The binder covered a surface of a bacterial nuclear transport factor 2 family protein where a helix and neighbouring strands form a largely hydrophobic patch. Two loops flanked it, one bearing an arginine and the other an aspartate.

Target sequence: MPNIVSIAFLDDFAEAWNRHDTDAILAMMTEDCVFEASRGPDVKGTVYTGQGEVRRGVEEVFATFPDARWNGPRHFIAGDRGISEWVFTATGPDGARVEVQGCDVFTFRDGKIAVKNSYRK

Starting nanobody: QVQLQESGGGLVQAGGSLKLSCTASGLTFSSSGLGWFRQIARKKREFVASINSSGDKTNYLDSVKGRFIISRDDAKNTLYLQMNSLKPEDTAVYYCAASELSSPFKYTMFYDYWGQGTQVTVSS

The two are predicted to dock like this:
Amino acid sequence: MPNIVSIAFLDDFAEAWNRHDTDAILAMMTEDCVFEASRGPDVKGTVYTGQGEVRRGVEEVFATFPDARWNGPRHFIAGDRGISEWVFTATGPDGARVEVQGCDVFTFRDGKIAVKNSYRK
Amino acid sequence: QVQLQESGGGLVQAGGSLKLSCTASGLTFSSSGLGWFRQIARKKREFVASINSSGDKTNYLDSVKGRFIISRDDAKNTLYLQMNSLKPEDTAVYYCAASELSSPFKYTMFYDYWGQGTQVTVSS
Repeated sequence: MPNIVSIAFLDDFAEAWNRHDTDAILAMMTEDCVFEASRGPDVKGTVYTGQGEVRRGVEEVFATFPDARWNGPRHFIAGDRGISEWVFTATGPDGARVEVQGCDVFTFRDGKIAVKNSYRK
Repeated sequence: QVQLQESGGGLVQAGGSLKLSCTASGLTFSSSGLGWFRQIARKKREFVASINSSGDKTNYLDSVKGRFIISRDDAKNTLYLQMNSLKPEDTAVYYCAASELSSPFKYTMFYDYWGQGTQVTVSS
């Protein structure tokens, strides 16, 4: 497999999130991947490290927001870093609608995502 | 801006009780889901209890069910945790947390605001 990170790769990653396809998401991330959620108790939010923890974090998002979508993604890549910008929409556990702009800041390694650092407004 | 402040921690012998309080400034609790978490040393914060915005749904860590009672008084903008039958394994720093969601349940990534923590130490 070529070790290339492209705009198409980030489109595929966003689509995997929009399908709620945890296996596809983790397959596009490194073995030592890190997911830094946009909220949580630490400076970096809630941090998930490694395939097992990241899988759990992804599943927590889908369990909390069964209809979650990251809409209209726009991507930028500069070497081993990148950004995806999107509008997150979901129905919360209480039925209230969530709509918020956010972004992921990536670090890439070996043609995969090593760090997914999420921010939201 | 938003600040959460815990109080009521301290040293207590096993079998004893403590009541933690958490007050907020810059945030009105009435639309927020609220929770208590605890942390031992440098481990990740462990869920203890949550209460939804209307107060009619609570969730507890299995090991504290029947011993701990979460409650809220929105008129006083205050969250409580009554801790009974305390055990040495309950020793931790306890954190109050609030969410923009009405029911964030047990996942730290859905809590937007966090207190500074209050130490609870249970001696054997």

Numbering is sequential along each chain, without an antibody scheme. All structures and binding outcomes here came from computation, and none from experiment.

## Variant 1

Ser102Lys/Met109Trp changed two residues in the binder's CDR3 loop. Ser102 had hydrogen-bonded to target Asp94, while Met109 lay against target Ala37, Tyr48, Gly57 and Val61. Predicted binding was much weaker. Lys102 bonded to Asp94 only through its backbone. Trp109 reached target Phe65, which binder Phe110 lost, suggesting that the indole crowded its neighbour.

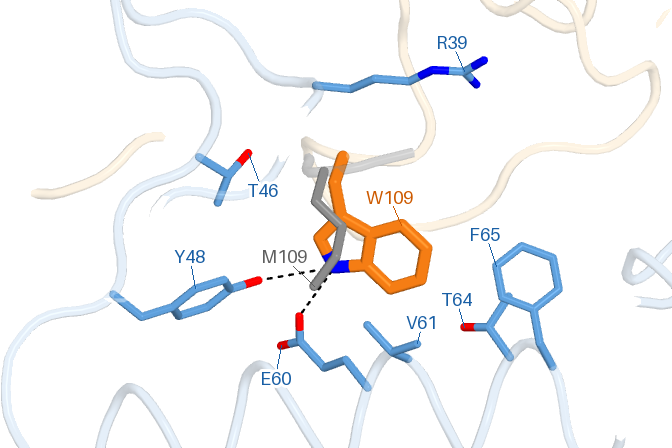
Met109Trp (old side chain gray, new orange) with target Tyr48, Glu60 and Phe65 (blue). In every panel, a dashed line is a polar contact in that particular model; the text goes by what most predictions agree on, which may be fewer bonds.

## Variant 2

Ser102Gly/Met109Phe replaced the same hydrogen-bonding serine and packed methionine. The modelled interaction got far weaker. Other binder residues engaged target Asp94, but Phe109 packed against only target Ala37 and Val61. A rigid ring probably followed this surface less well than flexible methionine.

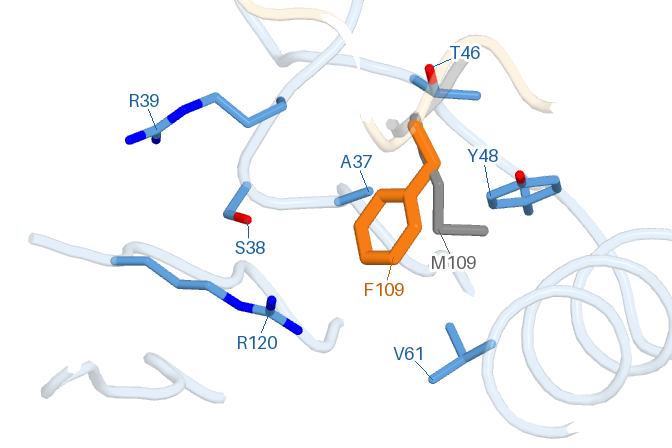
Met109Phe with target Ala37, Tyr48 and Val61.

## Variant 3

Asn52Ser/Met109Ile shortened a CDR2 residue lacking steady contacts and put a branched side chain on the hydrophobic patch. Predicted binding was stronger, and this became the parent sequence. Ile109 rested on target Ala37, Thr46 and Tyr48. Binder Ser103 and Pro104 gained contacts on the target's Pro93–Asp94 loop, perhaps outweighing a lost salt bridge between binder Asp112 and target Arg120.

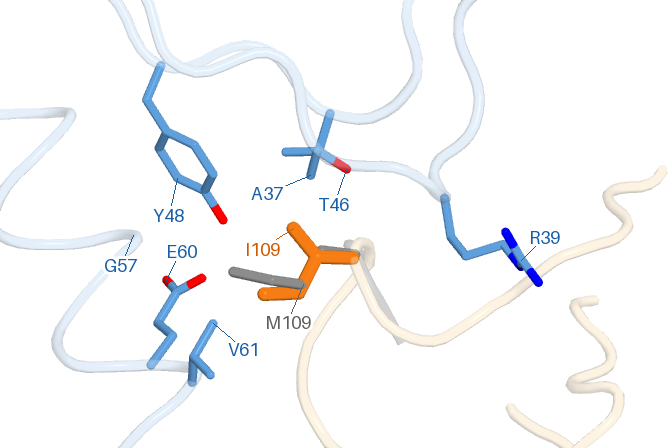
Met109Ile with target Ala37, Thr46 and Tyr48.

## Variant 4

Glu100Asp/Lys106Asp/Thr108Leu/Ile109Leu altered Glu100's salt bridge to target Arg39, Thr108's hydrogen bond to target Thr46 and Ile109's packing; Lys106 had no steady partner. Predicted binding became much weaker. No reliable pose emerged, so contacts could not explain the loss.

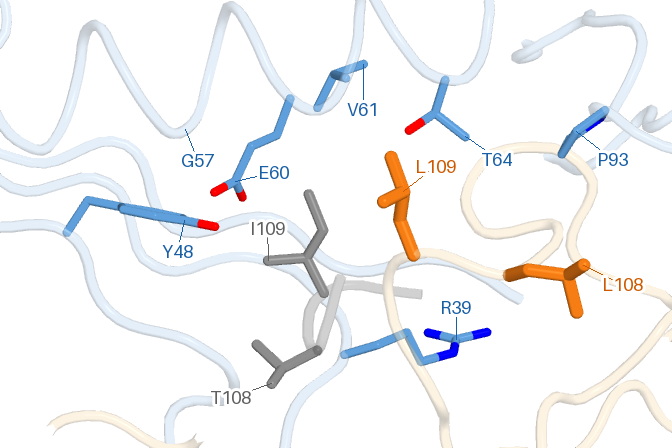
Ile109Leu/Thr108Leu overlaid on the parent's pose, with target Arg39, Tyr48 and Val61.

## Variant 5

Ser102Asn/Thr108Leu replaced two hydroxyl-bearing residues that bonded to target Asp94 and Thr46, respectively. The result was a far weaker modelled interaction. Both new side chains merely grazed the target, and binder Lys44 lost its bond to the backbone of target Val47. The missing hydrogen bonds were the likely cost.

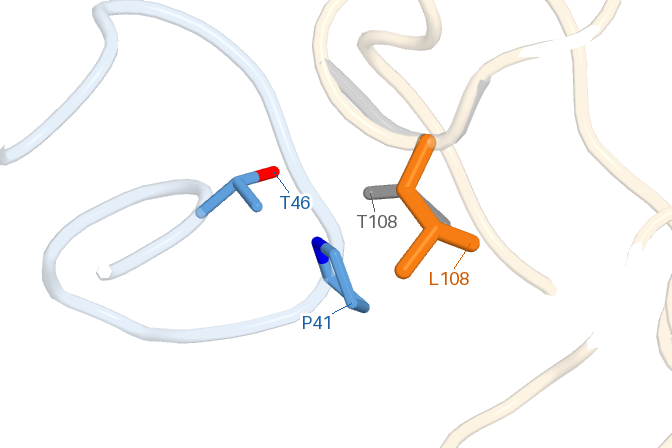
Thr108Leu with target Pro41 and Thr46.

## Variant 6

Ser102Gly/Phe105Tyr removed the serine bonded to target Asp94 and added a hydroxyl to a ring lying on target Thr64, Phe65 and Pro93. Predicted binding was weaker. Tyr105 kept those partners, but Gly102 hardly reached Asp94. Binder Leu101 and Phe110 lost target Val98 and Val61, respectively, possibly because glycine loosened the loop.

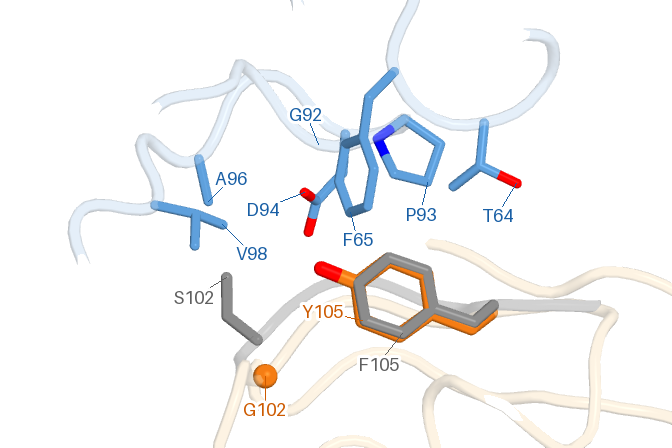
Phe105Tyr/Ser102Gly with target Thr64, Phe65, Pro93 and Asp94.

## Variant 7

Leu101Tyr/Phe105Tyr/Phe110Tyr/Asp112Glu edited residues that together covered target Val61, Thr64, Phe65, Pro93 and Val98 and paired with target Arg39. The modelled interaction weakened sharply. Neither Tyr105 nor Tyr110 touched Phe65, and Glu112 lost the salt bridge. Added hydroxyls may have suited this nonpolar surface poorly.

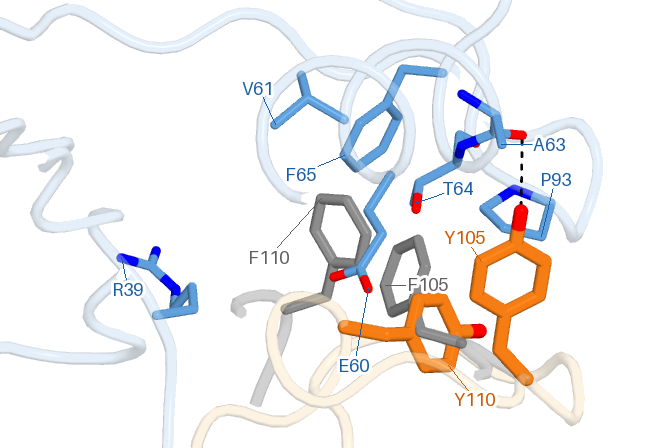
Phe110Tyr/Phe105Tyr with target Val61, Thr64, Phe65 and Pro93.

## Variant 8

Ser103Asp/Thr108Phe/Ile109Phe/Asp112Ser changed the binder's links to target Asp94, Thr46, the hydrophobic patch and Arg39, in that order. Binding was predicted to be far weaker. The pose was uncertain, though placing an acid near Asp94 and removing one from beside Arg39 were plausible penalties.

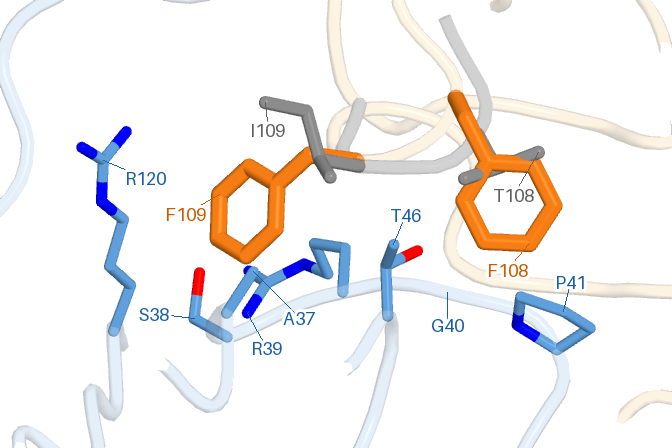
Ile109Phe/Thr108Phe overlaid on the parent's pose, with target Ala37, Arg39 and Thr46.

## Variant 9

Ser99Ala/Leu101Pro/Thr108Glu/Ile109Ala replaced a serine without steady contacts and residues touching target Val98, Thr46, Ala37 and Tyr48. Much weaker predicted binding followed, and the binder could not be placed reliably. Alanine may have left the patch underfilled, or proline may have distorted CDR3.

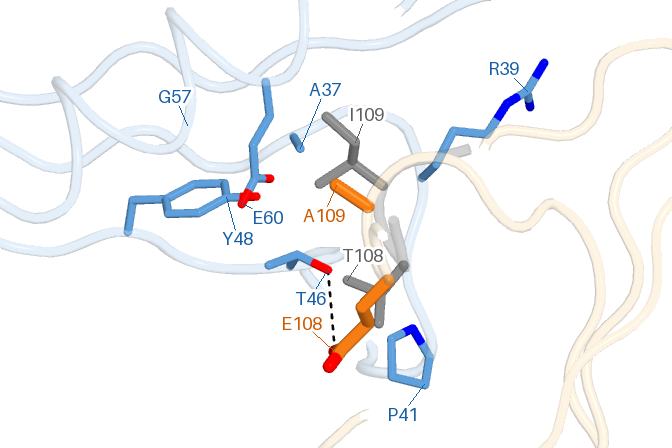
Ile109Ala/Thr108Glu with target Ala37, Thr46 and Tyr48.

## Variant 10

In Leu101Ile/Ser102Gly/Tyr107Leu/Asp112Glu, the original residues met target Val98, Asp94, Glu60 and Arg39, respectively. The modelled interaction got much weaker. Most contacts survived, including the salt bridge, but Gly102 lacked the hydrogen bond and binder Phe110 left target Val61. These losses seemed only a partial explanation.

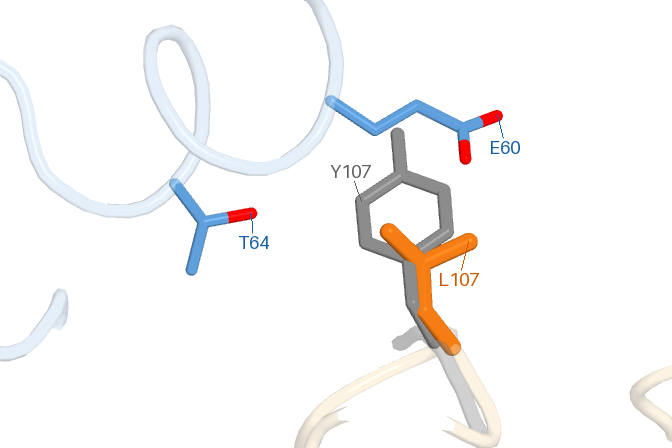
Tyr107Leu with target Glu60 and Thr64.

## Variant 11

Ser102Gly/Ser103Val exchanged both serines that hydrogen-bonded to target Asp94. Predicted binding was far weaker. Val103 lay against target Pro93 and Asp94, while binder Pro104 and Phe105 lost their hold on that loop. Leaving the carboxylate beside a nonpolar group, without its donors, was probably costly.

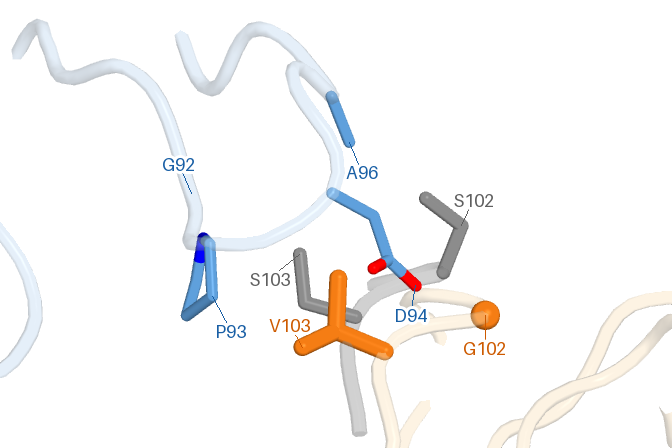
Ser103Val/Ser102Gly with target Pro93 and Asp94.

## Variant 12

Ser31Lys/Ser52Asn/Thr108Pro/Ile109Met spanned all three CDRs. The serines had little or no target contact, Thr108 bonded to target Thr46, and Ile109 occupied the patch. The modelled interaction got stronger, making this the parent sequence.

Met109 spread across target Ala37, Thr46, Tyr48, Gly57, Glu60 and Val61. Asn52 bonded to target Asp94 as binder Ser102 let go. Lys31 had no steady partner and Pro108 only brushed the target, but proline's restricted backbone may have steadied the loop beside methionine.

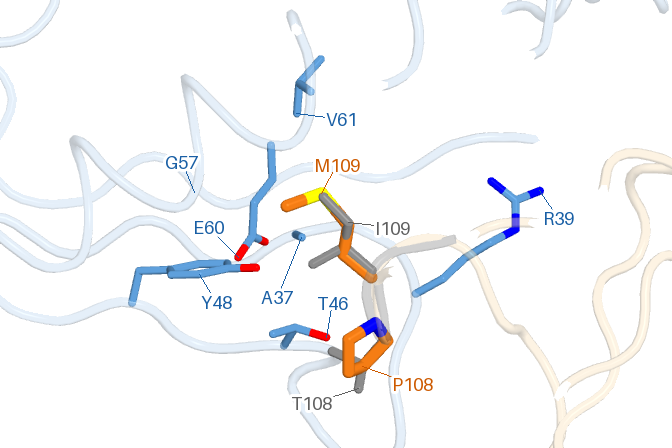
Ile109Met/Thr108Pro with target Ala37, Thr46, Tyr48 and Val61.

## Variant 13

Next came Glu100Thr/Phe105Arg/Tyr107Asp/Tyr111Trp. Glu100 now lacked a steady partner, Phe105 and Tyr107 lay along the target helix, and Tyr111 shared a backbone hydrogen bond with target Gly40. Predicted binding weakened greatly, with no dependable pose. Arginine near target Phe65 and aspartate near target Glu60 were possible mismatches.

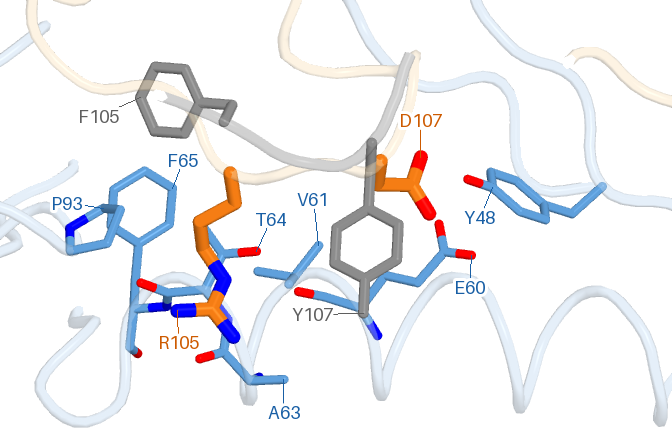
Phe105Arg/Tyr107Asp overlaid on the parent's pose, with target Glu60, Phe65 and Pro93.

## Variant 14

Glu100Arg/Tyr107Lys/Met109Leu/Tyr111Leu changed the unpaired glutamate and residues contacting target Glu60, the patch and target Gly40. The modelled interaction was much weaker. Without a trustworthy pose, the added positive charge could not be separated from altered packing as a cause.

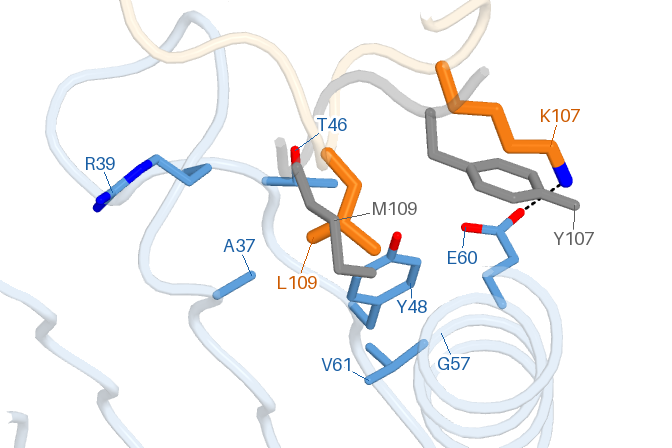
Met109Leu/Tyr107Lys with target Tyr48, Glu60 and Val61.

## Variant 15

Tyr107Gly/Met109Leu removed the ring resting on target Glu60 and replaced the methionine spanning the patch. Predicted binding came out far weaker. Gly107 scarcely met Glu60, and Leu109 retained only target Ala37 and Glu60. Reduced packing at both positions probably contributed.

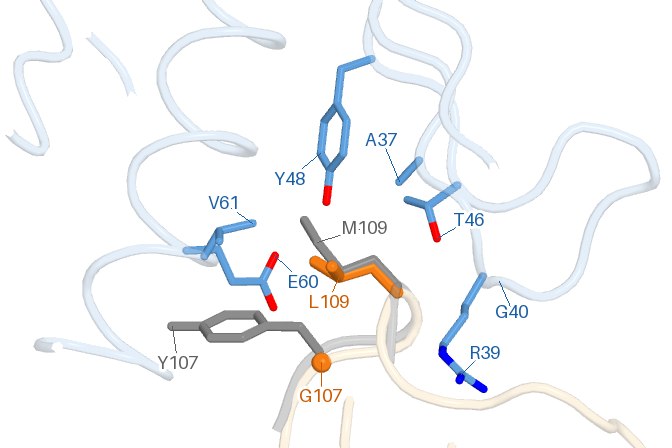
Met109Leu/Tyr107Gly with target Ala37, Tyr48 and Glu60.

## Variant 16

Asn52Ser/Met109Leu paired the same methionine edit with shortening of the asparagine bonded to target Asp94. The modelled interaction got weaker. Binder Ser102 took over that bond, while Leu109 touched only target Ala37 and Thr46. Since Ser52 had appeared in an improved variant, leucine's shorter reach seemed the likelier cause.

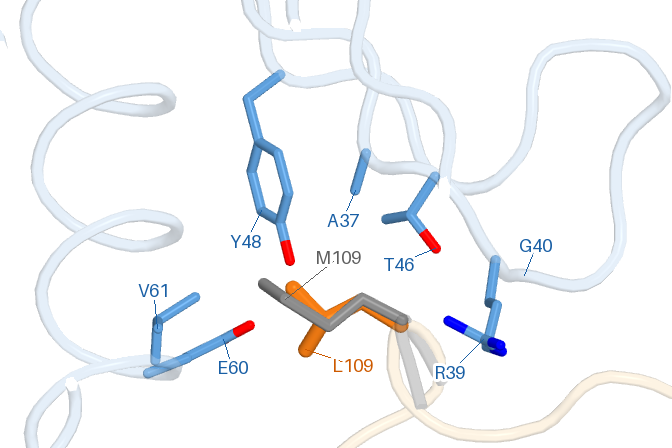
Met109Leu with target Ala37, Thr46 and Tyr48.

## Variant 17

Leu101Phe/Lys106Ile/Tyr107Phe/Pro108Gly edited Leu101 on target Val98, Tyr107 on target Glu60, and two residues with little or no contact. Predicted binding was weaker. Both phenylalanines kept those partners, and binder Glu100 and Asp112 gained salt bridges to target Arg120. The contacts did not explain the decline; glycine's flexibility might.

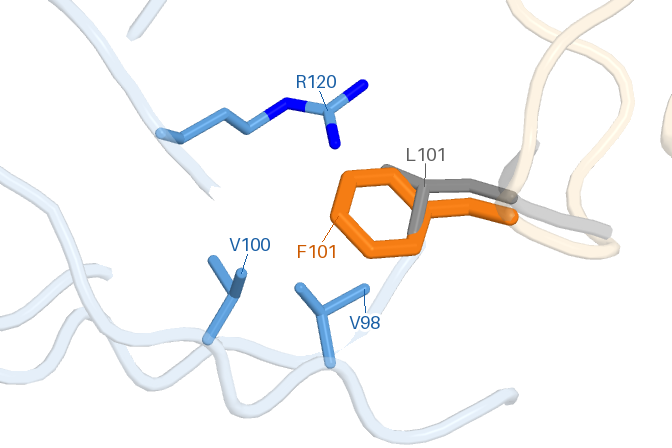
Leu101Phe with target Val98, Val100 and Arg120.

## Variant 18

Ser103His/Tyr107Phe/Met109Gln/Asp112Glu altered contacts with target Asp94, Glu60, the patch and Arg39, respectively. The modelled interaction became far weaker. Gln109 hydrogen-bonded to target Tyr48, Gly57 and Glu60 but lost Val61, and neither His103 nor binder Asn52 bonded to Asp94. The new bonds probably failed to repay those losses and the burial of a polar amide.

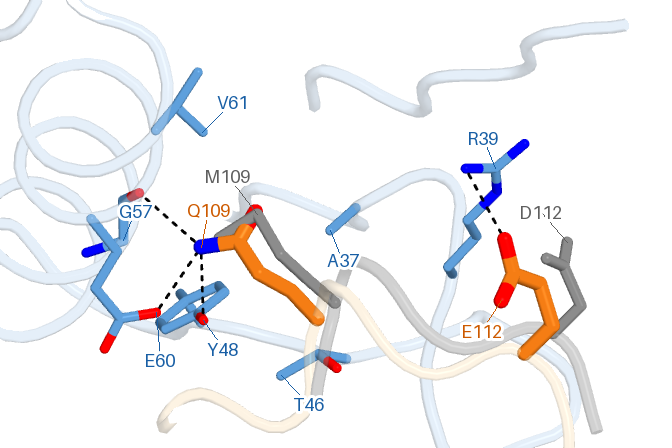
Met109Gln/Asp112Glu with target Arg39, Tyr48, Gly57 and Glu60.

## The final design

Variant 12 was the best overall: QVQLQESGGGLVQAGGSLKLSCTASGLTFSKSGLGWFRQIARKKREFVASINSSGDKTNYLDSVKGRFIISRDDAKNTLYLQMNSLKPEDTAVYYCAASELSSPFKYPMFYDYWGQGTQVTVSS

Its predicted binding was much stronger than the starting nanobody's. Because positions 52 and 109 had reverted, the net gain belonged to Ser31Lys/Thr108Pro. Proline, being at the interface, was the likelier contributor, but neither edit was tested alone.

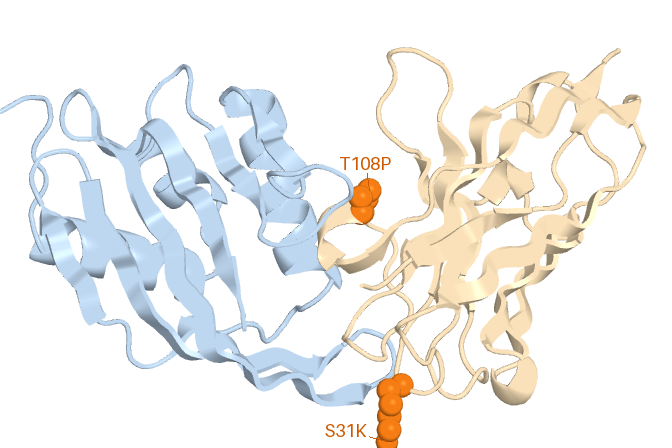
The final complex, with the target pale blue, the binder pale orange and side chains differing from the start as orange spheres.

## What this target wants

The predictions favored an aliphatic side chain at binder position 109, against target Ala37, Thr46 and Tyr48. Methionine also reached the helix, and isoleucine served in one improved design. Around it, they favored Pro108, Phe105 and Phe110 over target Thr64 and Phe65, Tyr107 against target Glu60, and Leu101 on target Val98.

At the edges, the preferred designs offered target Asp94 small hydrogen-bond donors, namely binder Ser103 with Asn52 or Ser102. Binder Asp112 paired with target Arg39, while binder Tyr111, Trp114 and Arg45 held the target's Gly40–Pro41 segment.

The predictions disfavored variants with aromatics, leucine, alanine or glutamine at binder position 109, glycine in CDR3, more polar replacements for Phe105 or Phe110, or replacements for Asp112. Every variant combined edits, so these preferences remain inferences.